Design review: an antibody Fv against a Listeria PRD domain-containing protein

The target, a PRD domain-containing protein from Listeria or one domain of it: MSFETDWQMISERSGDAMFFEKVMKKAKTEAEHDGIFLEPAQELGLASHVAAMIRRGREGEMFTIEDKALFDEVSLDSLYLAARICGMVSGIHEDEKYLLSIHFETAKLN

The starting Fv: VH: QVQLQESGGGLVQPRGSLKLSCAASGFDFSSRAFNWVRQAPGKGLEWVARIRKSSGSIATYYADSVRDRFTISRDDSQSMLYLQMNNLKTEDTGIYYCVRNFLIKIFDYWGQGTTLTVSS VL: DIQLTQSPSSLAVSAGEKVTMNCKSSQNLNNELLPLNLLAWYRQKPGQSPKLLIYWASIRASGVPDRFTGSGSGTDFTLTISSVQAEDLAVYYCKQSLSDTTFGGGTKLEIK

Co-folded model of the target and the binder:
């Protein structure tokens, strides 16, 4: 319904609401330093992804991306930004940066 | 300024052939995937074909309705996308759009279209 | 193949009214690794090519007015125009990106 209600639900689903908030604050700050400004719906999309990523790290759910060519259109600056944020989260696969990077890349369309 | 400009449409008899072109500018063509999407007169949108790079090679994908009759190709040095259409049928009639792919199949930029008419 | 069914097929409203149109998918469009619904909305004004409005069910593309809102998840999706304007006369298509691309049949919006 509201942004705040959706945010609260996402935060709880991460399994670590305080760490989720820390990661999201860093993600928004780092994106803004790179000139990337997320609109509210994009921020909720990023938040949902970050929460899922934090949960995967906590539960030991690893994956690999079989066809990384699907991400060839992502610019290096979006990928590097994603890598910095992924670096905050323990227990996740290095390929998480590819999935996360699409949020930053799409926000450049703003 | 991103631009996609289709050309090569026209009137063709059934079982004939035609090649469409799309000239692209204003972005790094070689880093992007592309699609052709068509629209029959007064009808909706139908995806036709996609081309992208995959692990250093070209990957192509086709709708069942055009498989084995149409060939999508690209010339990265000239920033050109092509659609070779063989054994044309009256149901292939429509406007053909050149479409830039973004990330996971978001169609972020569409050309203005070129018209194919297949009529006896 | 994933089928998308749009409803209504057409509607007519007065300027300033709220419009809701629906897209139903034959399969769940949520990506398990990326918890996003892989559905987009396109607008095609008369005589023009389609233009991206909404991607991933709810995210407005650049330059799209905030009167356009996408919502829904899984198999049921909604495009809402909170206060319709004359320039919103168009056909609206949903599109899925989970597998090979398919479009809905479209919803034609007319302004009285």
């Amino acid at each position: 319904m509201s942004f705040e209600t959706d945010w609260q639900m996402i935060s709880e689903r991460s399994g670590d609401a305080m760490f989720f908030e820390k990661v999201m604050k860093k993600a928004k700050t780092e994106a803004e330093h790179d000139g990337i400004f997320l609109e509210p719906a994009q921020e909720l999309g990023l938040a949902s992804h970050v929460a899922a990523m934090i949960r995967r790290g906590r539960e030991g759910e690893m994956f690999t991306i079989e066809d990384k060519a699907l991400f060839d259109e992502v610019s290096l600056d979006s990928l590097y930004l994603a890598a910095r944020i992924c670096g905050m989260v323990s227990g996740i696969h290095e390929d998480e940066k590819y999935l996360l990077s699409i949020h930053f890349e799409t926000a450049k369309l703003n | 300024q991103v631009q996609l400009q289709e050309s090569g449409g026209g009137l063709v008899q059934p079982r004939g052939s035609l090649k469409l072109s799309c000239a692209a500018s204003g972005f790094d063509f070689s880093s992007r995937a592309f699609n052709w999407v068509r629209q029959a007169p007064g009808k909706g949108l139908e995806w036709v074909a996609r081309i992208r790079k995959s692990s250093g090679s070209i990957a192509t994908y086709y709708a069942d309705s055009v498989r084995d009759r149409f060939t999508i190709s690209r010339d990265d040095s000239q920033s050109m996308l092509y659609l070779q259409m063989n054994n044309l049928k009256t149901e292939d009639t429509g406007i053909y759009y050149c479409v830039r792919n973004f990330l996971i199949k978001i169609f972020d930029y569409w050309g203005q279209g070129t018209t194919l008419t297949v009529s006896s | 193949d994933i089928q998308l069914t749009q409803s209504p097929s057409s509607l007519a409203v007065s300027a300033g009214e709220k419009v809701t149109m629906n897209c139903k998918s034959s399969q769940n469009l949520n990506n398990e690794l990326l918890p996003l619904n892989l559905l987009a909305w396109y607008r095609q004004k008369p005589g023009q090519s389609p233009k991206l409005l909404i991607y991933w069910a709810s995210i407005r593309a650049s330059g799209v007015p905030d009167r356009f809102t996408g919502s829904g998840s899984g198999t049921d999706f909604t495009l809402t125009i909170s206060s319709v304007q004359a320039e919103d006369l168009a056909v609206y298509y949903c599109k899925q990106s989970l597998s090979d691309t398919t479009f809905g049949g479209g919803t034609k919006l007319e302004i009285k």

The site on the target combines helices, around Ala41 to Ala52 and Leu99 to Leu109, with a partly helical stretch from Phe63 to Val74 that mixes acidic and hydrophobic side chains. Binder residues are labelled VH or VL, and numbering runs sequentially along each chain, without an antibody scheme. Every structure and binding change here is computed, not measured. The model cannot place the starting Fv on the target with confidence.

The first design, VL Leu33 to Gln, is predicted to bind about as well as the start. The mutation makes a CDR-L1 side chain polar, but the placement stays uncertain, so there are no contacts to interpret. The start remains the running best.

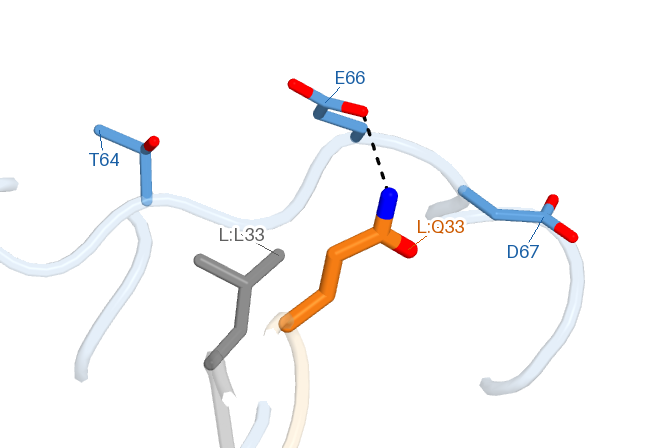
VL Leu33 to Gln near target Thr64, Glu66 and Asp67, with the old binder laid onto the new pose, the old side chain gray, the new one orange and target residues blue. Dashes in these pictures mark polar contacts in a single prediction; a bond that most other predictions lack is treated as absent in the text.

For VH Lys53 to Ile, VL Leu33 to Gln and VL Pro35 to Leu together, the model expects binding to rise, and this becomes the running best. A defined pose appears, with VL Gln33 hydrogen bonding to the backbone of target Thr64, which a leucine side chain cannot do. VH Ile53, in CDR-H2, grazes target Asp72, and VL Leu35 brushes target Ser48 and Ala52. The glutamine alone was not enough, so at least one other mutation matters, perhaps because removing proline frees CDR-L1 to adjust.

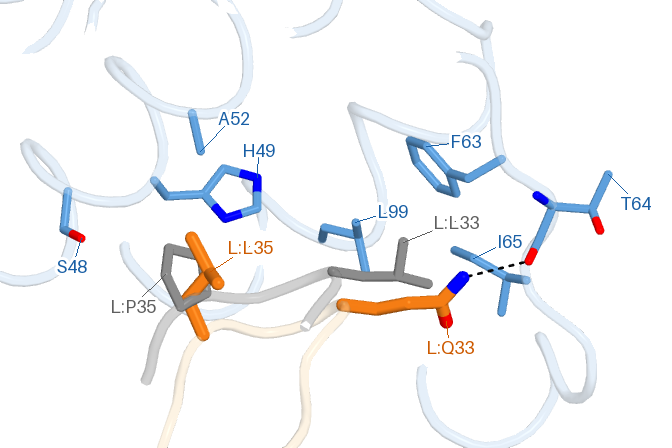
VL Leu33 to Gln and VL Pro35 to Leu, with target residues including Ser48, Ala52, Thr64 and Leu99.

As a result of VL Leu35 to Val, VL Leu36 to Thr and VL Ser62 to Glu, predicted affinity drops, and the mutations are set aside. The old contacts are all light: VL Leu35 with target Ser48 and Ala52, VL Leu36 with target Ile102 and His103, and VL Ser62, in CDR-L2, with target Leu109 and Asn110. The new design cannot be placed reliably, and no single mutation can be blamed.

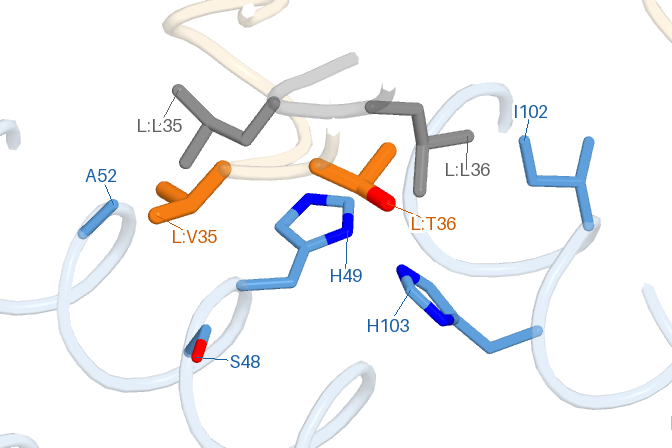
VL Leu35 to Val and VL Leu36 to Thr, with target Ser48, His49, Ala52, Ile102 and His103.

VL Leu36 to Trp is a predicted regression from the running best and is not kept. The leucine only skims target Ile102 and His103, yet with tryptophan the pose becomes uncertain. The large ring may not fit there, or may disturb the shape of CDR-L1.

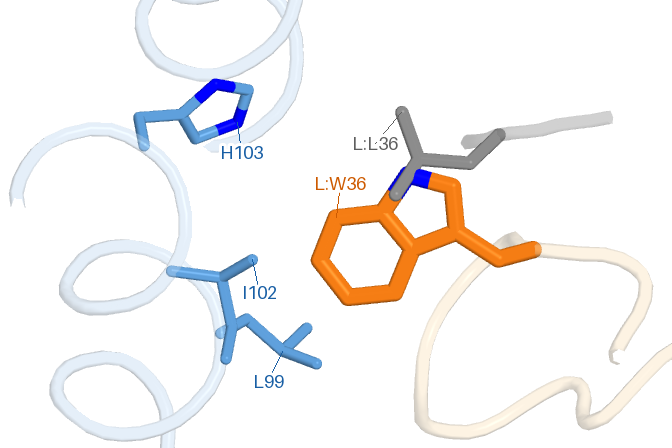
VL Leu36 to Trp, with target Leu99, Ile102 and His103.

For VH Leu103 to Val, in CDR-H3, the model expects stronger binding, and the mutation is carried forward. Leucine lies against target Glu73, Ile102 and Glu105, with a backbone hydrogen bond to Glu73. Valine loses that bond and sits against target Glu73, Val74 and Glu105. Meanwhile VH Asn101 gains a hydrogen bond to target Glu73, VH Ile104 meets target Ile102, and VL Leu34 meets target Leu99. The shorter side chain plausibly lets the surrounding loops settle closer.

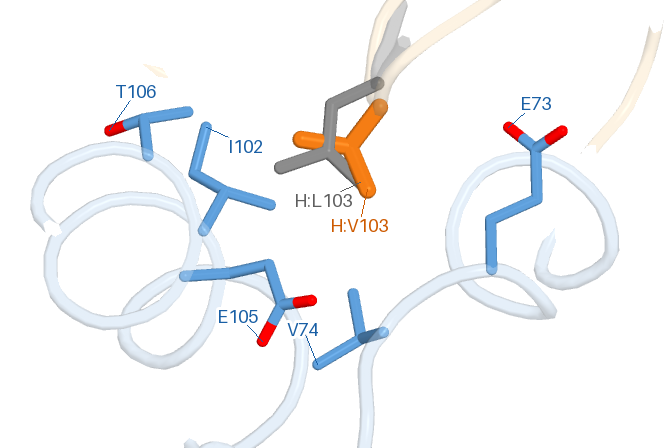
VH Leu103 to Val, with target Glu73, Val74, Ile102, Glu105 and Thr106.

With VH Arg52 to Pro, VH Val103 to Ala and VL Tyr55 to Pro, much predicted affinity is lost, and the running best stands. VH Arg52 gives up its salt bridge to target Asp67 and its contact with Ala69. At VL 55, in the framework, proline still touches target Leu109 but lacks the tyrosine's hydrogen bond to target Gln42. VH Ala103 keeps target Val74 and Glu105 but not Glu73. The pose shifts, and a new salt bridge from VH Arg50 to target Glu73 does not compensate. The prolines may also distort the backbone, though no effect is isolated.

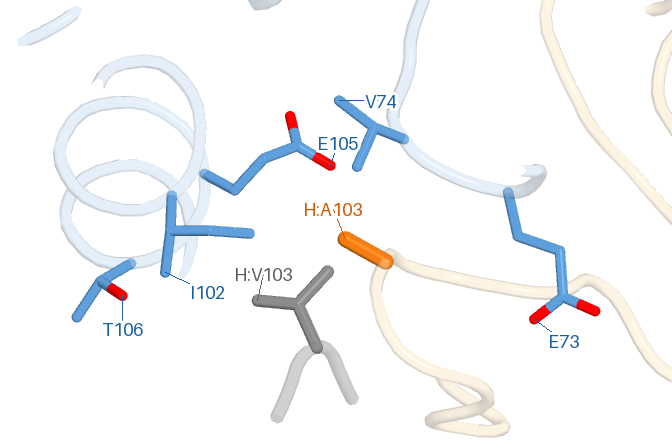
VH Val103 to Ala, with target Glu73, Val74, Ile102, Glu105 and Thr106.

The design combining VH Phe102 to Gln, VH Val103 to Ile and VL Leu34 to Pro is a large predicted regression and is discarded. In the running best, VH Phe102 covers target Glu105, Thr106 and Leu109, VH Val103 sits alongside, and VL Leu34 rests on target Phe71, Leu99 and Ile102. No dependable pose survives. Losing the hydrophobic phenylalanine and leucine is a likely cause, but the three mutations cannot be separated.

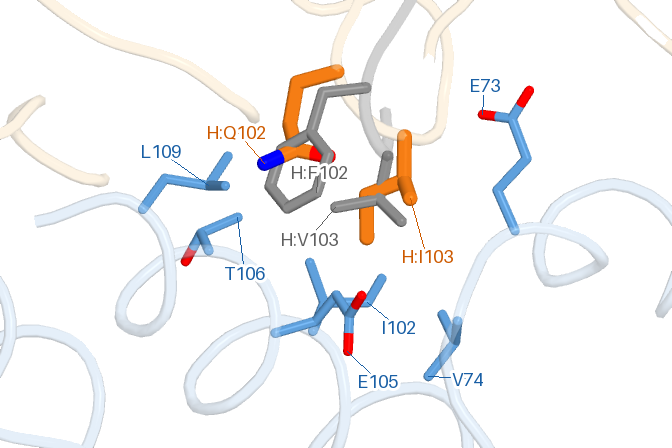
VH Val103 to Ile and VH Phe102 to Gln, with target residues including Glu73, Glu105, Thr106 and Leu109.

For VH Ile104 to Val, the model expects binding to hold, so the running best keeps isoleucine. Both side chains contact target Ile102, suggesting that the extra carbon adds little. The salt bridge from VH Arg52 to target Asp67 and the hydrogen bond from VH Asn101 to target Glu73 disappear without evident cost.

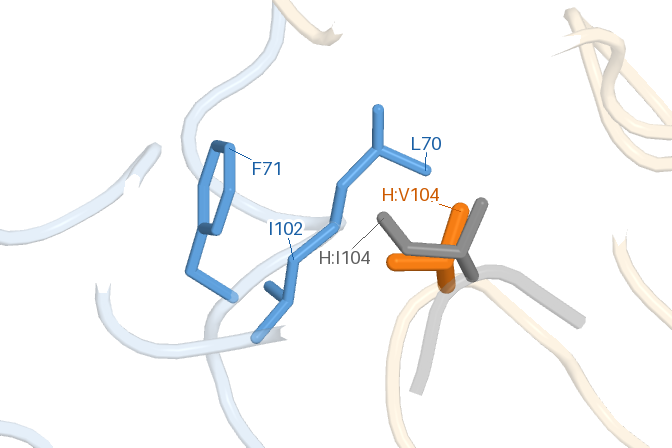
VH Ile104 to Val, with target Leu70, Phe71 and Ile102.

As a result of VL Ser58 to Arg, in CDR-L2, predicted affinity is neither gained nor lost, and the mutation is left out. Neither residue engages the target consistently, so the added charge apparently finds no partner. Elsewhere VL Tyr55 gains contact with target Thr106, while VH Arg52 loses its salt bridge to target Asp67.

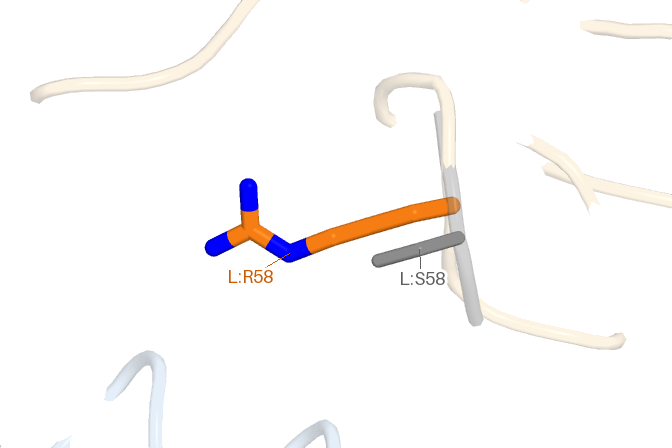
VL Ser58 to Arg, with no target residue near enough to draw.

VH Gly56 to Glu with VL Ser58 to Tyr is a predicted improvement and becomes the running best. The tyrosine reaches target Ala41, plausibly because a broad ring suits that small nonpolar surface better than serine or arginine. VH 56, in CDR-H2, makes no lasting contact before or after. VH Ile53 now rests on target Asp72, and VL Tyr55 trades target Leu109 for Thr106. The new tyrosine is the more visible explanation, but an indirect contribution from the glutamate remains possible.

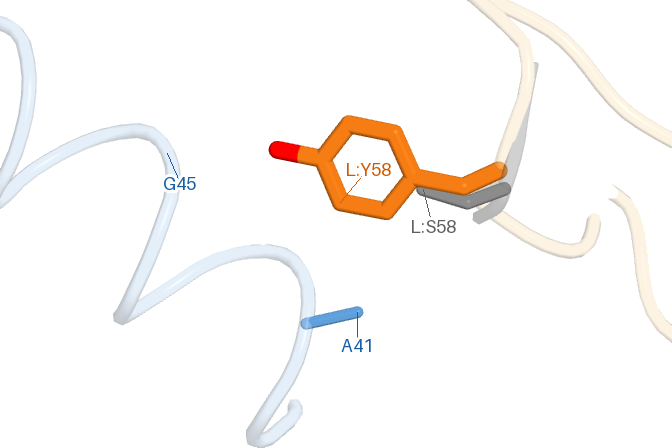
VL Ser58 to Tyr, with target Ala41 and Gly45.

For VH Arg32 to Pro with VH Val103 to Ile, the model expects binding to fall, and neither is kept. Proline, in CDR-H1, touches target Glu73 more fully than arginine, and isoleucine adds target Thr106 to valine's contacts. However, VH Ala33 loses its backbone hydrogen bond to target Glu73, and VH Arg52 leaves target Asp67 and Ala69 for Asp72. The added packing may come at the expense of loop geometry, through either mutation.

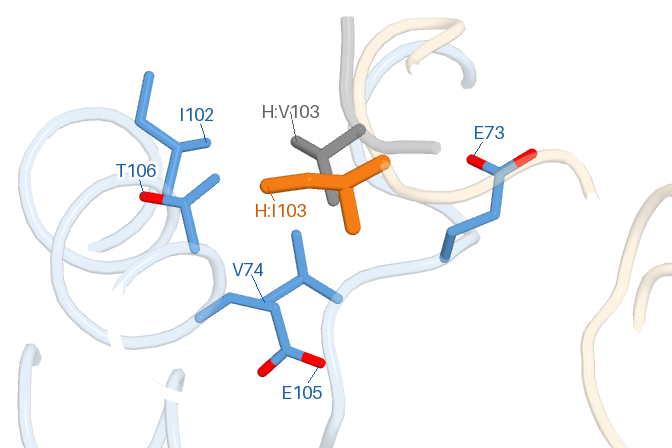
VH Val103 to Ile, with target Glu73, Val74, Ile102, Glu105 and Thr106.

With VH Ser31 to Ala, predicted affinity stays about level, and the running best is unchanged. Either residue only grazes target Glu73 from CDR-H1, so the serine hydroxyl seems to contribute little.

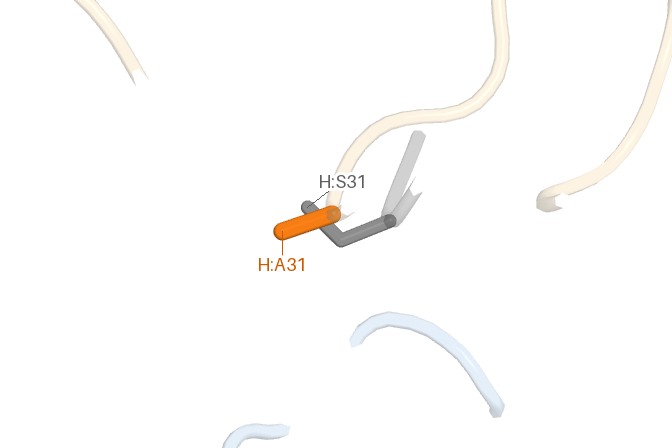
VH Ser31 to Ala, with no target residue near enough to draw.

VH Ile104 to Val, now in the design carrying VH Glu56 and VL Tyr58, is a predicted improvement on the running best and is adopted. Isoleucine here touches target Leu70 and Ile102. Valine keeps the Ile102 contact and forms a hydrogen bond between its backbone and that of target Leu70. VH Lys105 also reaches target Leu70, and VH Phe102 reaches target Glu73. VH Arg52 switches its salt bridge from target Asp67 to Asp72, and VL Tyr55 loses its hydrogen bond to target Gln42. The same mutation was neutral earlier, so the smaller residue may allow a closer backbone approach only in this background.

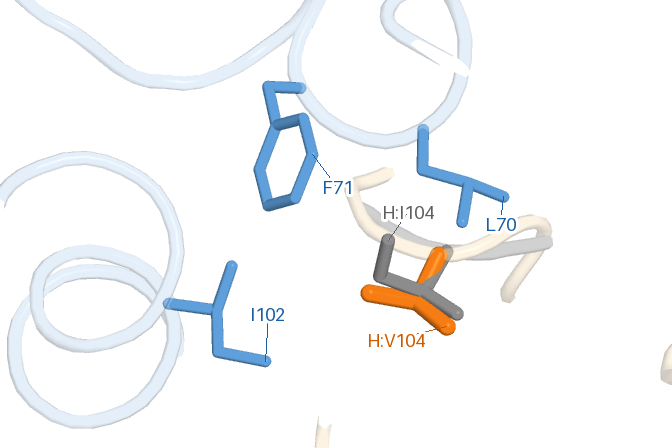
VH Ile104 to Val, with target Leu70, Phe71 and Ile102.

For VH Ile58 to Ser, in CDR-H2, the model expects binding to hold, and isoleucine stays. Neither residue has a persistent contact with the target. VH Asn101 gains packing against target Glu73, while VH Glu56 comes near the like charge of target Asp72, changes that may offset each other.

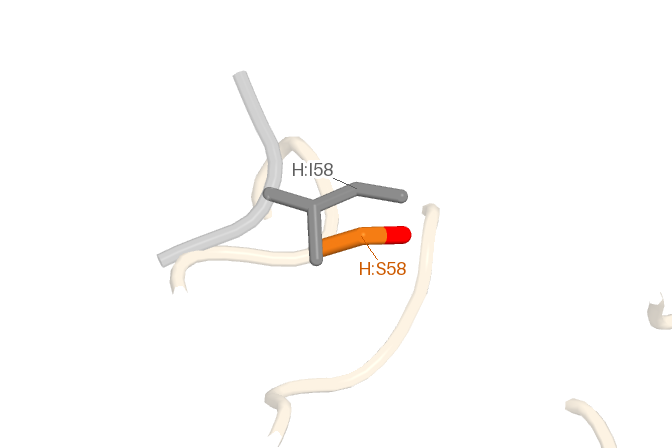
VH Ile58 to Ser, with no target residue near enough to draw.

The best design overall carries VH Lys53 to Ile, Gly56 to Glu, Leu103 to Val and Ile104 to Val, with VL Leu33 to Gln, Pro35 to Leu and Ser58 to Tyr. Its interface is modelled with confidence, and it is predicted to bind far better than the start.

Its sequence: VH: QVQLQESGGGLVQPRGSLKLSCAASGFDFSSRAFNWVRQAPGKGLEWVARIRISSESIATYYADSVRDRFTISRDDSQSMLYLQMNNLKTEDTGIYYCVRNFVVKIFDYWGQGTTLTVSS VL: DIQLTQSPSSLAVSAGEKVTMNCKSSQNLNNEQLLLNLLAWYRQKPGQSPKLLIYWAYIRASGVPDRFTGSGSGTDFTLTISSVQAEDLAVYYCKQSLSDTTFGGGTKLEIK

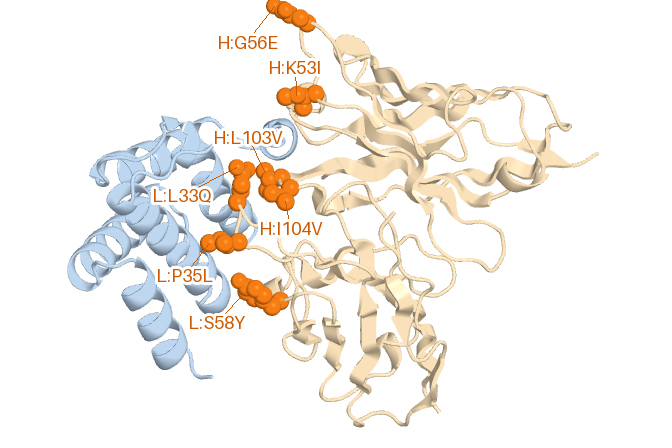
The whole final complex, with the target pale blue, the binder pale orange and side chains that differ from the start as orange spheres.

The predictions favor a CDR-H3 that bridges target Leu70 to Val74 and the target helix bearing Ile102 to Leu109. That means an aromatic ring at VH 102 and compact hydrophobic residues at VH 103 and 104. The two valines are the only gains isolated by single mutations, and the one at VH 104 depends on its background. Target Glu73 takes hydrogen bonds from VH Asn101 and the VH Ala33 backbone, while VH Arg52 supplies a positive charge for target Asp67 or Asp72.

On VL, the favored design has a polar Gln33 for the backbone of target Thr64 and Glu66, and a hydrophobic VL Leu34 for target Phe71 and Leu99. Aromatic rings cover the helices: VL Tyr55 and Trp56 around target Thr106, and VL Tyr58 at target Ala41. The predictions argue against tryptophan at VL 36 and, less directly, against stripping the hydrophobic side chains from VH 102 and VL 34 or putting prolines at contact positions. Every design that adds a proline is predicted to bind less well, though each also carries other mutations.